# Mutational analysis of a minibinder against an actinomycete thioesterase-like protein

The target is a fluoroacetyl-CoA-specific thioesterase-like domain-containing protein from Actinomycetes.

Target sequence: MQIWRTPETVDLLTAAVAPGDRIDRSFEVGAGMLTDHVPGSPPVLSTPALIGLLEDTAAGILRPRLAPGASSVGTWIGVHHRAPALSGDRVDVAATVATVAGRWITFDVTASVAGRVIGNGQVTQTLIRATKA

Starting minibinder sequence: DDFDEYEAFAHAPEYYDDDGDLVIVVVMTIYNVKTGTAKIVEVRIYRFSDDNIEVKILRFPSDFDGI

Co-folded model of the target and the binder:
């Protein structure tokens, strides 16, 4: 039996996602998110930590809609880290569904501090059946 | 200017191991836009068995200086 041949996003989600679906989250830059970017300057939000905020936010659209036994995992990143954020800054993150291609959901993502974009691009979350086909 | 811009890229090949389990390997690379210098900063390995997701994350902190 080939039950895996054509999994649709519907089979892995309890509710469909569509281009334009959006979630917003805010985070405070904390000690574990920092790097010493320039000697003699204050530590800044690291690029890996920025990616973590973007991916967690995008996954937030999917998380309440995952079917039993399904998961989402980050499988593609294309992000430009444009400006620093400092310890204690509030990072506002928006993730908007850009495309849905079977089990691949790609999001436009933007992170801002006080209205200034600090990073933007796209991330893809892949829907996976974790427990059985 | 105090801040170099960076680009982060990751791609995740999928394959099945000898036991038939799905494995996804994500390799995240960060590029300094000004210098073109590239560093692998994280590898994520997801292994899916019947009831379980095994997760291994390798981080390369020494490659993060100045990023």
């Amino acid at each position: 039996m080939q039950i895996w041949r054509t999994p649709e996003t519907v089979d892995l989600l309890t509710a469909a996602v569509a281009p334009g679906d959006r979630i917003d989250r805010s985070f405070e830059v904390g000690a574990g998110m920092l790097t010493d970017h320039v000697p003699g300057s204050p530590p800044v939000l690291s690029t890996p930590a920025l990616i973590g905020l973007l991916e967690d936010t995008a996954a937030g659209i999917l998380r309440p809609r995952l079917a039993p036994g399904a998961s989402s995992v980050g499988t593609w990143i294309g992000v430009h880290h444009r400006a620093p954020a400092l310890s204690g800054d509030r990072v506002d993150v928006a993730a908007t569904v850009a495309t849905v291609a079977g089990r691949w959901i790609t999001f436009d993502v933007t992170a801002s501090v006080a209205g200034r974009v600090i990073g933007n691009g796209q991330v893809t979350q892949t829907l996976i059946r974790a427990t059985k086909a | 200017d105090d801040f170099d811009e960076y680009e982060a890229f990751a791609h995740a090949p999928e394959y099945y191991d000898d036991d038939g389990d799905l494995v996804i390997v994500v390799v995240m690379t960060i590029y300094n836009v000004k210098t073109g210098t590239a560093k692998i900063v994280e590898v994520r390995i997801y292994r899916f068995s019947d009831d379980n997701i095994e997760v291994k994350i390798l981080r390369f902190p020494s490659d993060f200086d100045g990023i």

All structures and outcomes are computed rather than measured, with each effect inferred by comparing predicted complexes.

## p.Asp2Tyr + p.Ile67Phe

Both mutations lie in the binder's terminal loops, where Asp2 grazes target His37 and Val38, and Ile67 grazes target Thr35, Ser46, Thr47 and Pro48. With both changes, the binder is predicted to bind as before, so the starting design remains the incumbent, the best so far. Both aromatic replacements make only glancing contact, probably burying little extra surface.

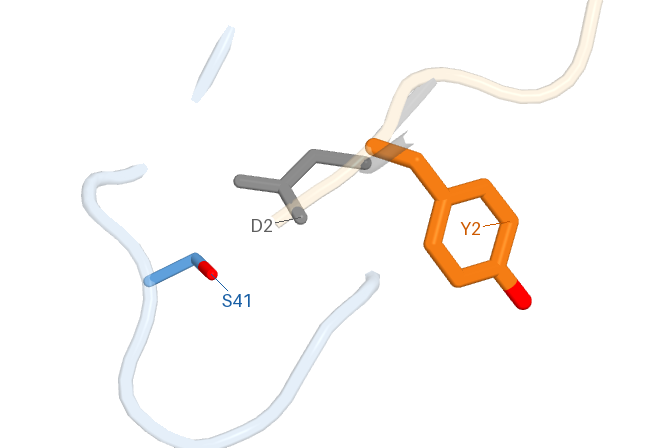
The p.Asp2Tyr site near target Ser41, with the old side chain gray, the new one orange and target residues blue. In every panel, a dashed line is a polar contact in that particular model; the text goes by what most predictions agree on, which may be fewer bonds.

## p.Phe3Leu

Binder Phe3, in the N-terminal loop, packs against target His37, His81, Arg82, Ala83 and Pro84. Computationally, the leucine variant compares unfavorably with the incumbent and is discarded. Leu3 has no stable contact, the pose shifts, and binder Glu5 loses target His80 and Arg82, despite new hydrogen bonds elsewhere. Hydrophobicity alone appears insufficient at a site lined by histidines and proline, which suit a flat ring.

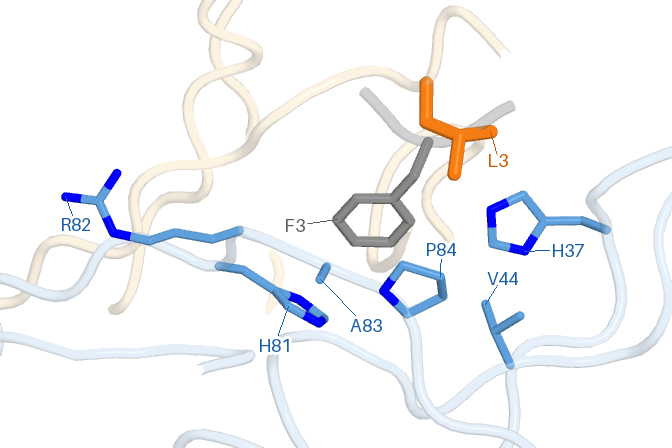
The p.Phe3Leu site with target His37, Val44 and His81 to Pro84.

## p.Ala10Gly + p.Val41Ala

Ala10, in the binder's first strand, packs on target Ile77 and pairs with its backbone; Val41, in the fourth, brushes target Pro48. Predicted binding is steady, and the incumbent stays. Gly10 loses the packing but keeps the backbone hydrogen bond, while Ala41 still brushes Pro48. The strand pairing seems to matter more than the alanine methyl group.

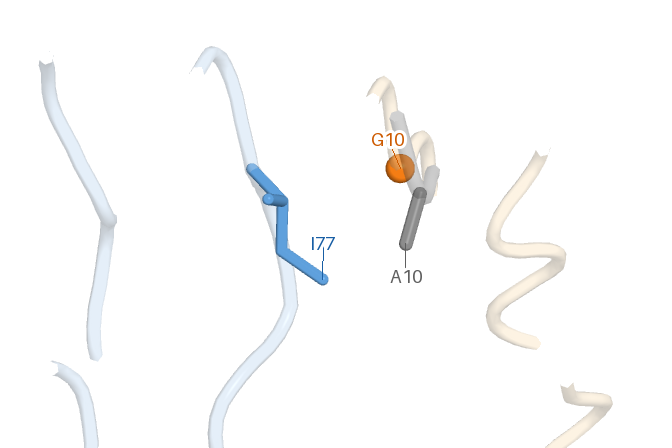
The p.Ala10Gly site with target Ile77.

## p.Phe9Trp

Phe9, in the binder's first strand, rests on target Trp76. The predicted effect of tryptophan is neutral, and it is not retained. Trp9 keeps that contact and reaches target Gly78, while binder Tyr16 meets target Trp4. Either aromatic ring apparently covers this surface adequately.

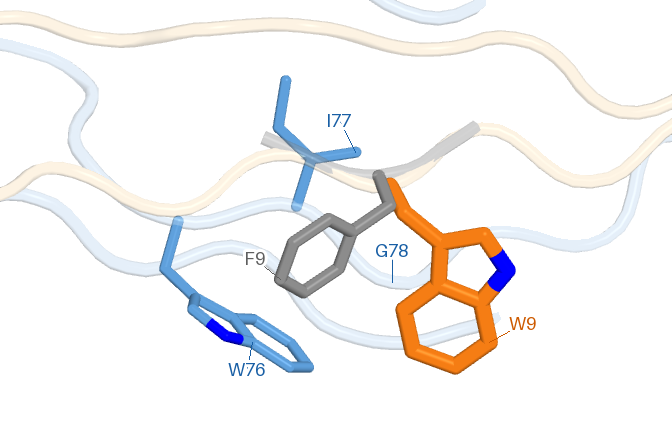
The p.Phe9Trp site with target Trp76, Ile77 and Gly78.

## p.Asp50Tyr

The binder loop residue Asp50 lies at the fringe of target Ala130, Thr131 and Lys132. The variant behaves in the model as an equivalent binder and is set aside. Tyr50 skims the same residues, suggesting a position too peripheral for either charge or ring to matter much.

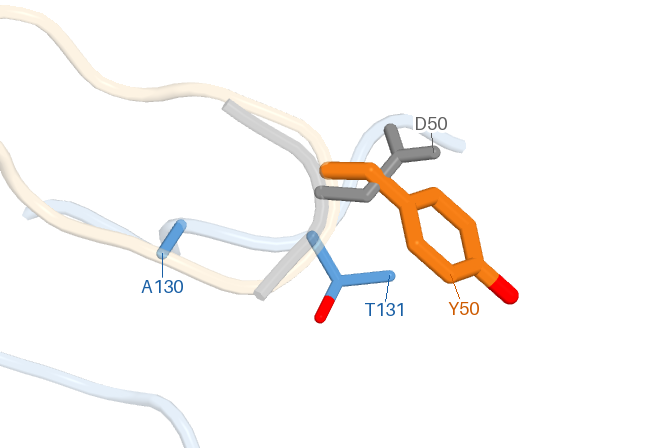
The p.Asp50Tyr site with target Ala130 and Thr131.

## p.Phe64Tyr + p.Gly66Asn

In the binder's C-terminal loop, Phe64 has no consistent partner and Gly66 lightly touches target Thr35, Asp36 and His37. The variant's predicted binding parallels that of the incumbent, which stands. Tyr64 packs on target Pro48, Asn66 remains marginal, and binder Asp65 and Ile67 form backbone hydrogen bonds with target Thr35 and Thr47, respectively. The tail can seemingly rearrange without net benefit.

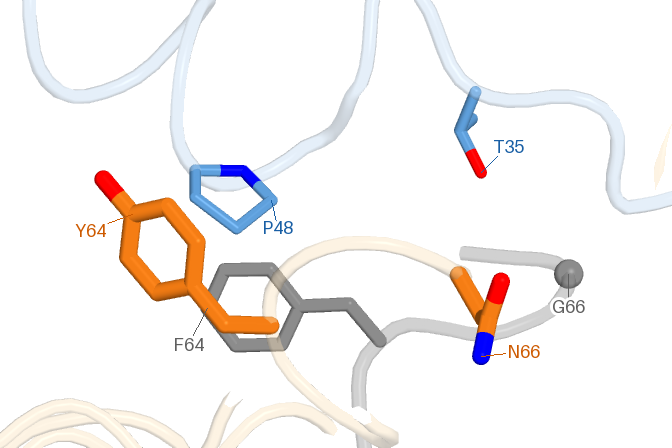
The p.Phe64Tyr and p.Gly66Asn sites with target Thr35 and Pro48, the old binder superposed on the new pose.

## p.Glu5Asn + p.Tyr46Leu

Binder Glu5, in the N-terminal loop, hydrogen-bonds to target His80 and packs against it and Arg82; fourth-strand Tyr46 packs on target Val73. The doubly mutated binder is expected to bind as readily as before and is not kept. The shorter Asn5 retains only Arg82, while Leu46 still covers Val73. Glu5's bond to His80 therefore looks dispensable, and an aliphatic side chain appears adequate against the valine.

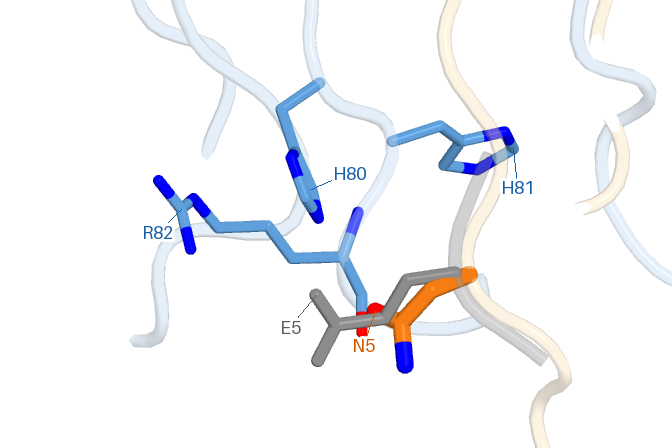
The p.Glu5Asn site with target His80, His81 and Arg82.

## p.Gly66Ala

This design changes Gly66 alone, at its loose contact with target Thr35 to His37. Computationally, the binder performs comparably to the incumbent, which remains. Ala66 pairs with the backbone of target Thr47, and binder Asp65 packs on target Val38. The tail may simply be exchanging one weak arrangement for another.

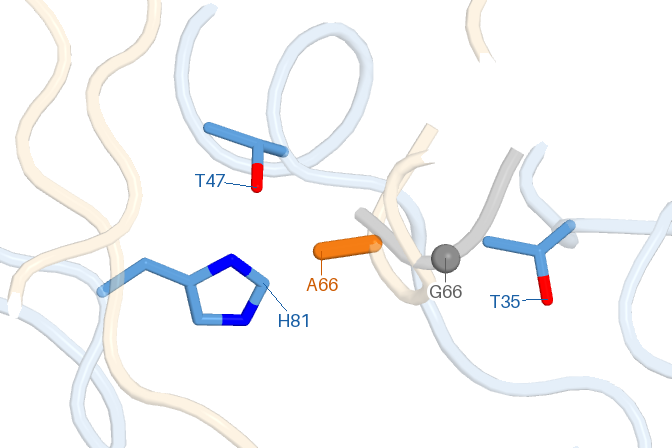
The p.Gly66Ala site with target Thr35, Thr47 and His81, the old binder superposed on the new pose.

## p.Arg44Tyr + p.Phe64Met

Arg44, in the binder's fourth strand, forms a salt bridge with Glu55 on a target helix, whereas Phe64 has no regular partner. Modelled binding holds steady, and neither mutation is adopted. Neither Tyr44 nor Met64 makes a lasting contact. The salt bridge may contribute little, since the cost of desolvating charges often offsets their attraction.

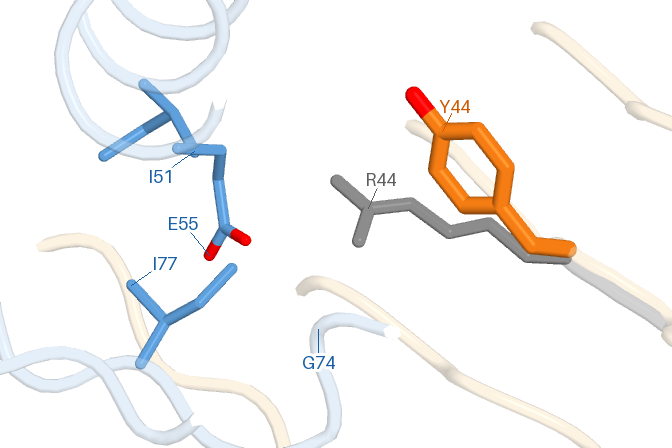
The p.Arg44Tyr site with target Ile51, Glu55, Gly74 and Ile77.

## p.Phe3Lys

Lysine replaces the binder ring that sits among target His37 and His81 to Pro84. The predicted effect is unfavorable, and the incumbent is retained. Lys3 finds no stable partner and binder Glu5 again loses target His80 and Arg82, although binder Ile67 now reaches target His81. That both leucine and lysine lose these contacts suggests the ring anchors the surrounding loop.

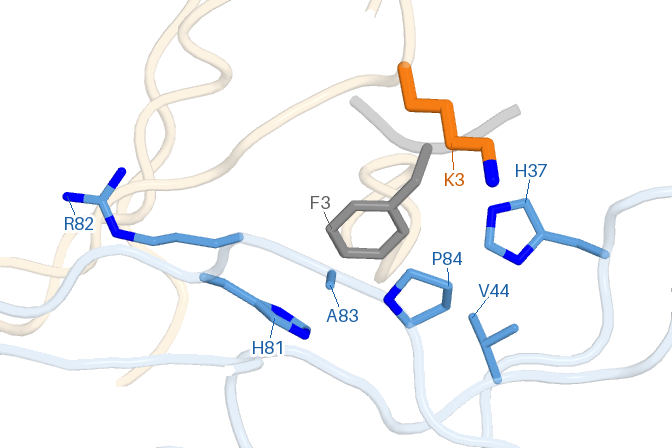
The p.Phe3Lys site with target His37, Val44 and His81 to Pro84.

## p.Ala10Gln + p.Gly66Arg

Longer polar residues replace binder Ala10, paired with target Ile77, and Gly66, beside target Thr35 to His37. The variant is modelled as equivalent to the incumbent and goes no further. Gln10 keeps the pairing and hydrogen-bonds to target Glu55 and the Thr75 backbone, while Arg66 makes backbone bonds to target Thr35 and His37. However, binder Ala12 loses its backbone bond to Thr75 and binder Met28 leaves Ile77, so gains and losses may cancel.

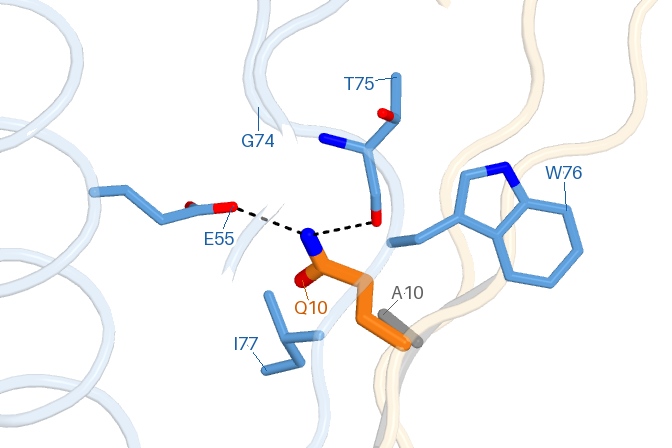
The p.Ala10Gln site with target Glu55 and Gly74 to Ile77.

## p.Asp4Leu + p.Ile53Val

The binder loop residue Asp4 grazes target His37, and fifth-strand Ile53 packs on target Ala130. In prediction, the variant underperforms the incumbent and is dropped. Leu4 makes no persistent contact, while the smaller Val53 still packs on Ala130. These modest contact changes do not clearly explain the decline, and either mutation could be responsible.

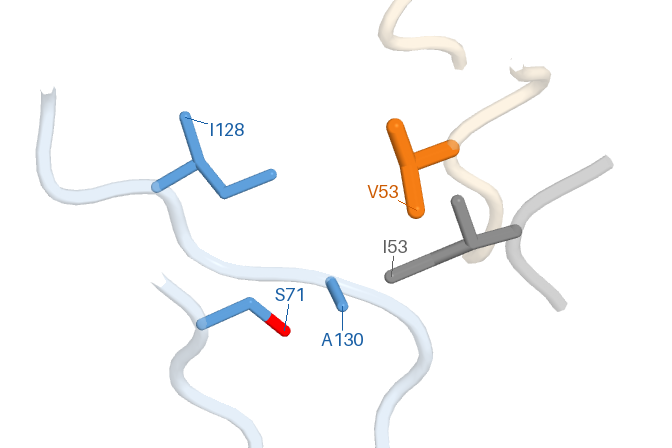
The p.Ile53Val site with target Ser71, Ile128 and Ala130.

## p.Ala8Phe

Ala8, in the binder's first strand, pairs with the backbone of target Val79 and packs against Ile51 on a target helix. With phenylalanine here, the binder is predicted to bind far less readily, and the incumbent stands. The model cannot place the variant with confidence. A space that fits a methyl group probably cannot take a ring without prising the paired strands apart.

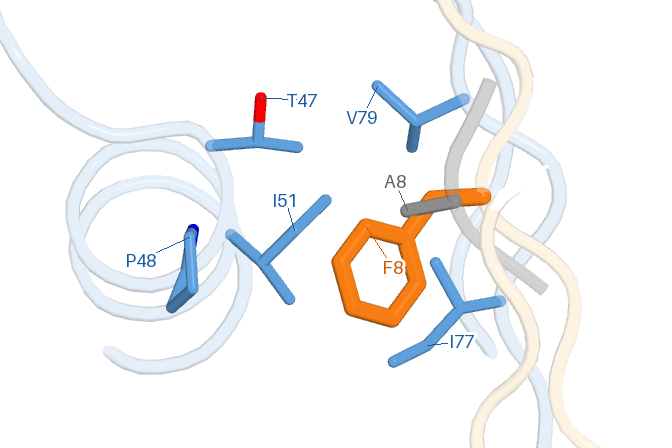
The p.Ala8Phe site with target Thr47, Pro48, Ile51, Ile77 and Val79.

## p.Ala8Phe + p.Ser49Leu

The same replacement of binder Ala8, against target Ile51 and Val79, accompanies a mutation of fourth-strand Ser49, which skims target Ala130 and Thr131. Computationally, this binder compares very unfavorably with the incumbent and is discarded. Again no reliable pose emerges. Phe8 alone suffices for that result, so all that can be said of Leu49 is that it offers no rescue.

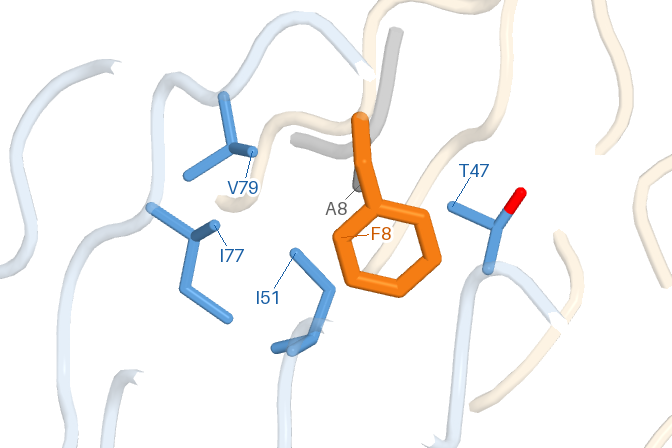
The p.Ala8Phe site in the double mutant, with target Thr47, Ile51, Ile77 and Val79.

## p.Asp4Val + p.Ile53Leu

This design revisits binder Asp4, at the edge of target His37, and Ile53, against target Ala130. Predicted binding is higher, and the variant becomes the incumbent. Val4 packs on His37 and makes a backbone hydrogen bond to it, binder Asp2 settles on target Val38, and Leu53 lightly touches target Ser71, Val73 and Ala130. A better-seated N-terminal loop is a plausible cause, but neither mutation is isolated. Given the result with Leu4 and Val53, shape seems to matter more than simply making position 4 hydrophobic.

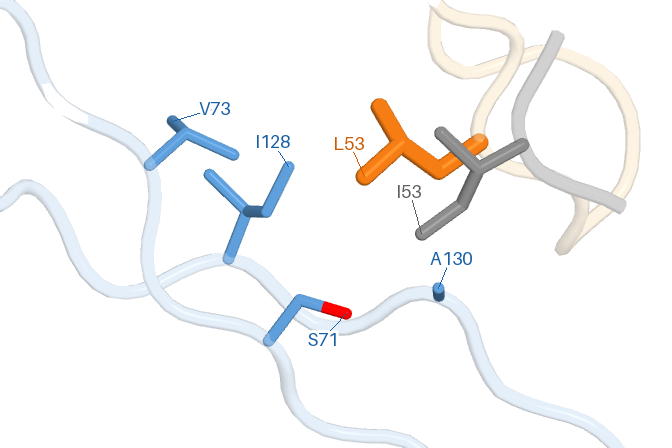
The p.Ile53Leu site with target Ser71, Val73, Ile128 and Ala130.

## p.Phe64Tyr

In the new incumbent, Phe64 of the binder's tail still lacks a steady partner. The computed effect of tyrosine is neutral, and it is not carried forward. Tyr64 is equally unengaged, so its earlier packing on target Pro48 may have depended on the surrounding sequence.

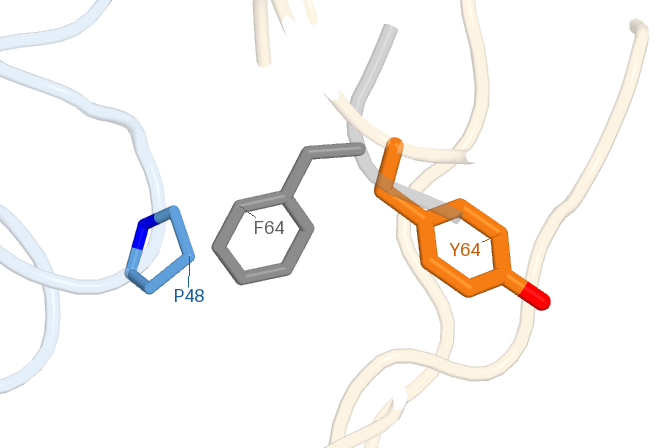
The p.Phe64Tyr site with target Pro48.

## p.Ala12Gly

Ala12, in the loop after the binder's first strand, packs on target Thr75 and pairs with its backbone. The glycine variant behaves in the model as a greatly improved binder and becomes the incumbent. Gly12 itself only brushes Thr75, and binder Met28 leaves target Ile77, but binder Ile24 now packs on Thr75 and Tyr46 hydrogen-bonds to the backbone of target Gly74. Removing the methyl group and freeing the backbone probably lets the binder's sheet settle closer to this target strand.

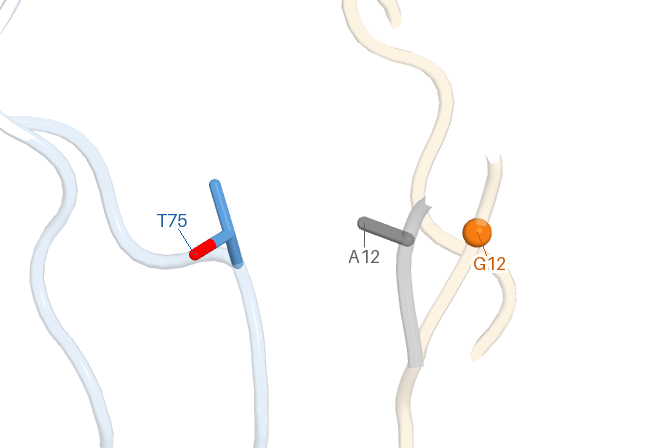
The p.Ala12Gly site with target Thr75.

## p.Ala10Trp

Tryptophan replaces binder Ala10, which packs on and pairs with target Ile77. The variant's predicted binding falls far short of the incumbent's, and it is rejected. Trp10 keeps both interactions and adds target Trp76, but the pose shifts and binder Phe3 and Val4 lose target His37. Whereas glycine and flexible glutamine were tolerated in earlier pairs, the rigid indole seems to lever the binder away from a distant anchor.

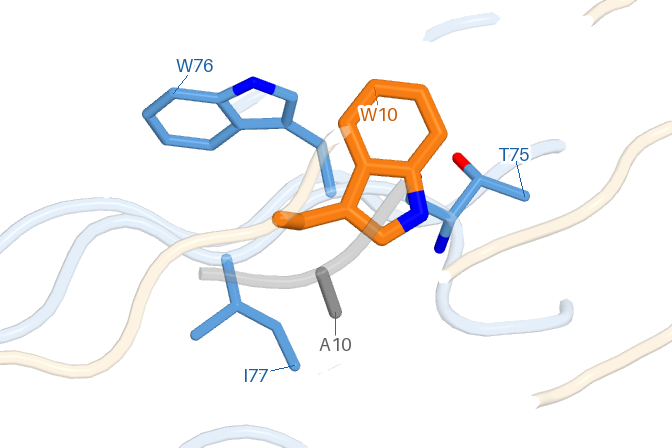
The p.Ala10Trp site with target Thr75, Trp76 and Ile77.

## The resulting design

The best design carries p.Asp4Val + p.Ala12Gly + p.Ile53Leu. It is predicted to bind far better than the starting design, and its interface is modelled with confidence.

Final minibinder sequence: DDFVEYEAFAHGPEYYDDDGDLVIVVVMTIYNVKTGTAKIVEVRIYRFSDDNLEVKILRFPSDFDGI

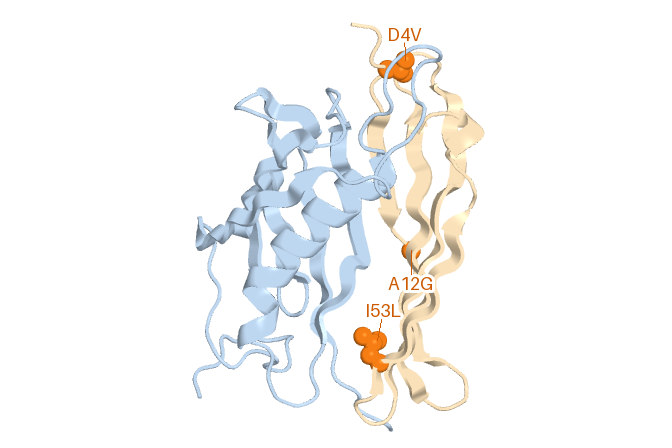
The final complex, with the target pale blue, the binder pale orange and side chains that differ from the start as orange spheres.

## What the target asks of a binder

The predictions favor a binder that extends the target's sheet, with binder positions 6, 8 and 10 pairing with the backbones of target His81, Val79 and Ile77. Alanine suits position 8, facing target Ile51, and position 10 suits a small or flexible residue. Glycine at position 12, beside target Thr75, gives the largest predicted gain and the only one traceable to a single mutation.

At one end of this strand, the models favor phenylalanine at binder position 3, among target His37 and His81 to Pro84. Val4 on His37 and Leu53, which finally packs on target Val73, are favored as a pair. Binder Leu22, Ile24 and Phe48 cover target Ile128, while Met28 and Ile30 meet the target helix at Ile51 and Pro48. These contacts suit nonpolar side chains, although the positions are untested, as is the salt bridge from binder Glu14 to target Arg103.

The predictions argue against bulky rings at positions 8 and 10, against leucine or lysine at position 3, and against Leu4 combined with Val53. They are largely indifferent to the changes tried in the C-terminal tail, at position 50 and at the Arg44 salt bridge. On this target, added contacts appear to count for less than a close fit along the paired strand with the N-terminal loop held in place.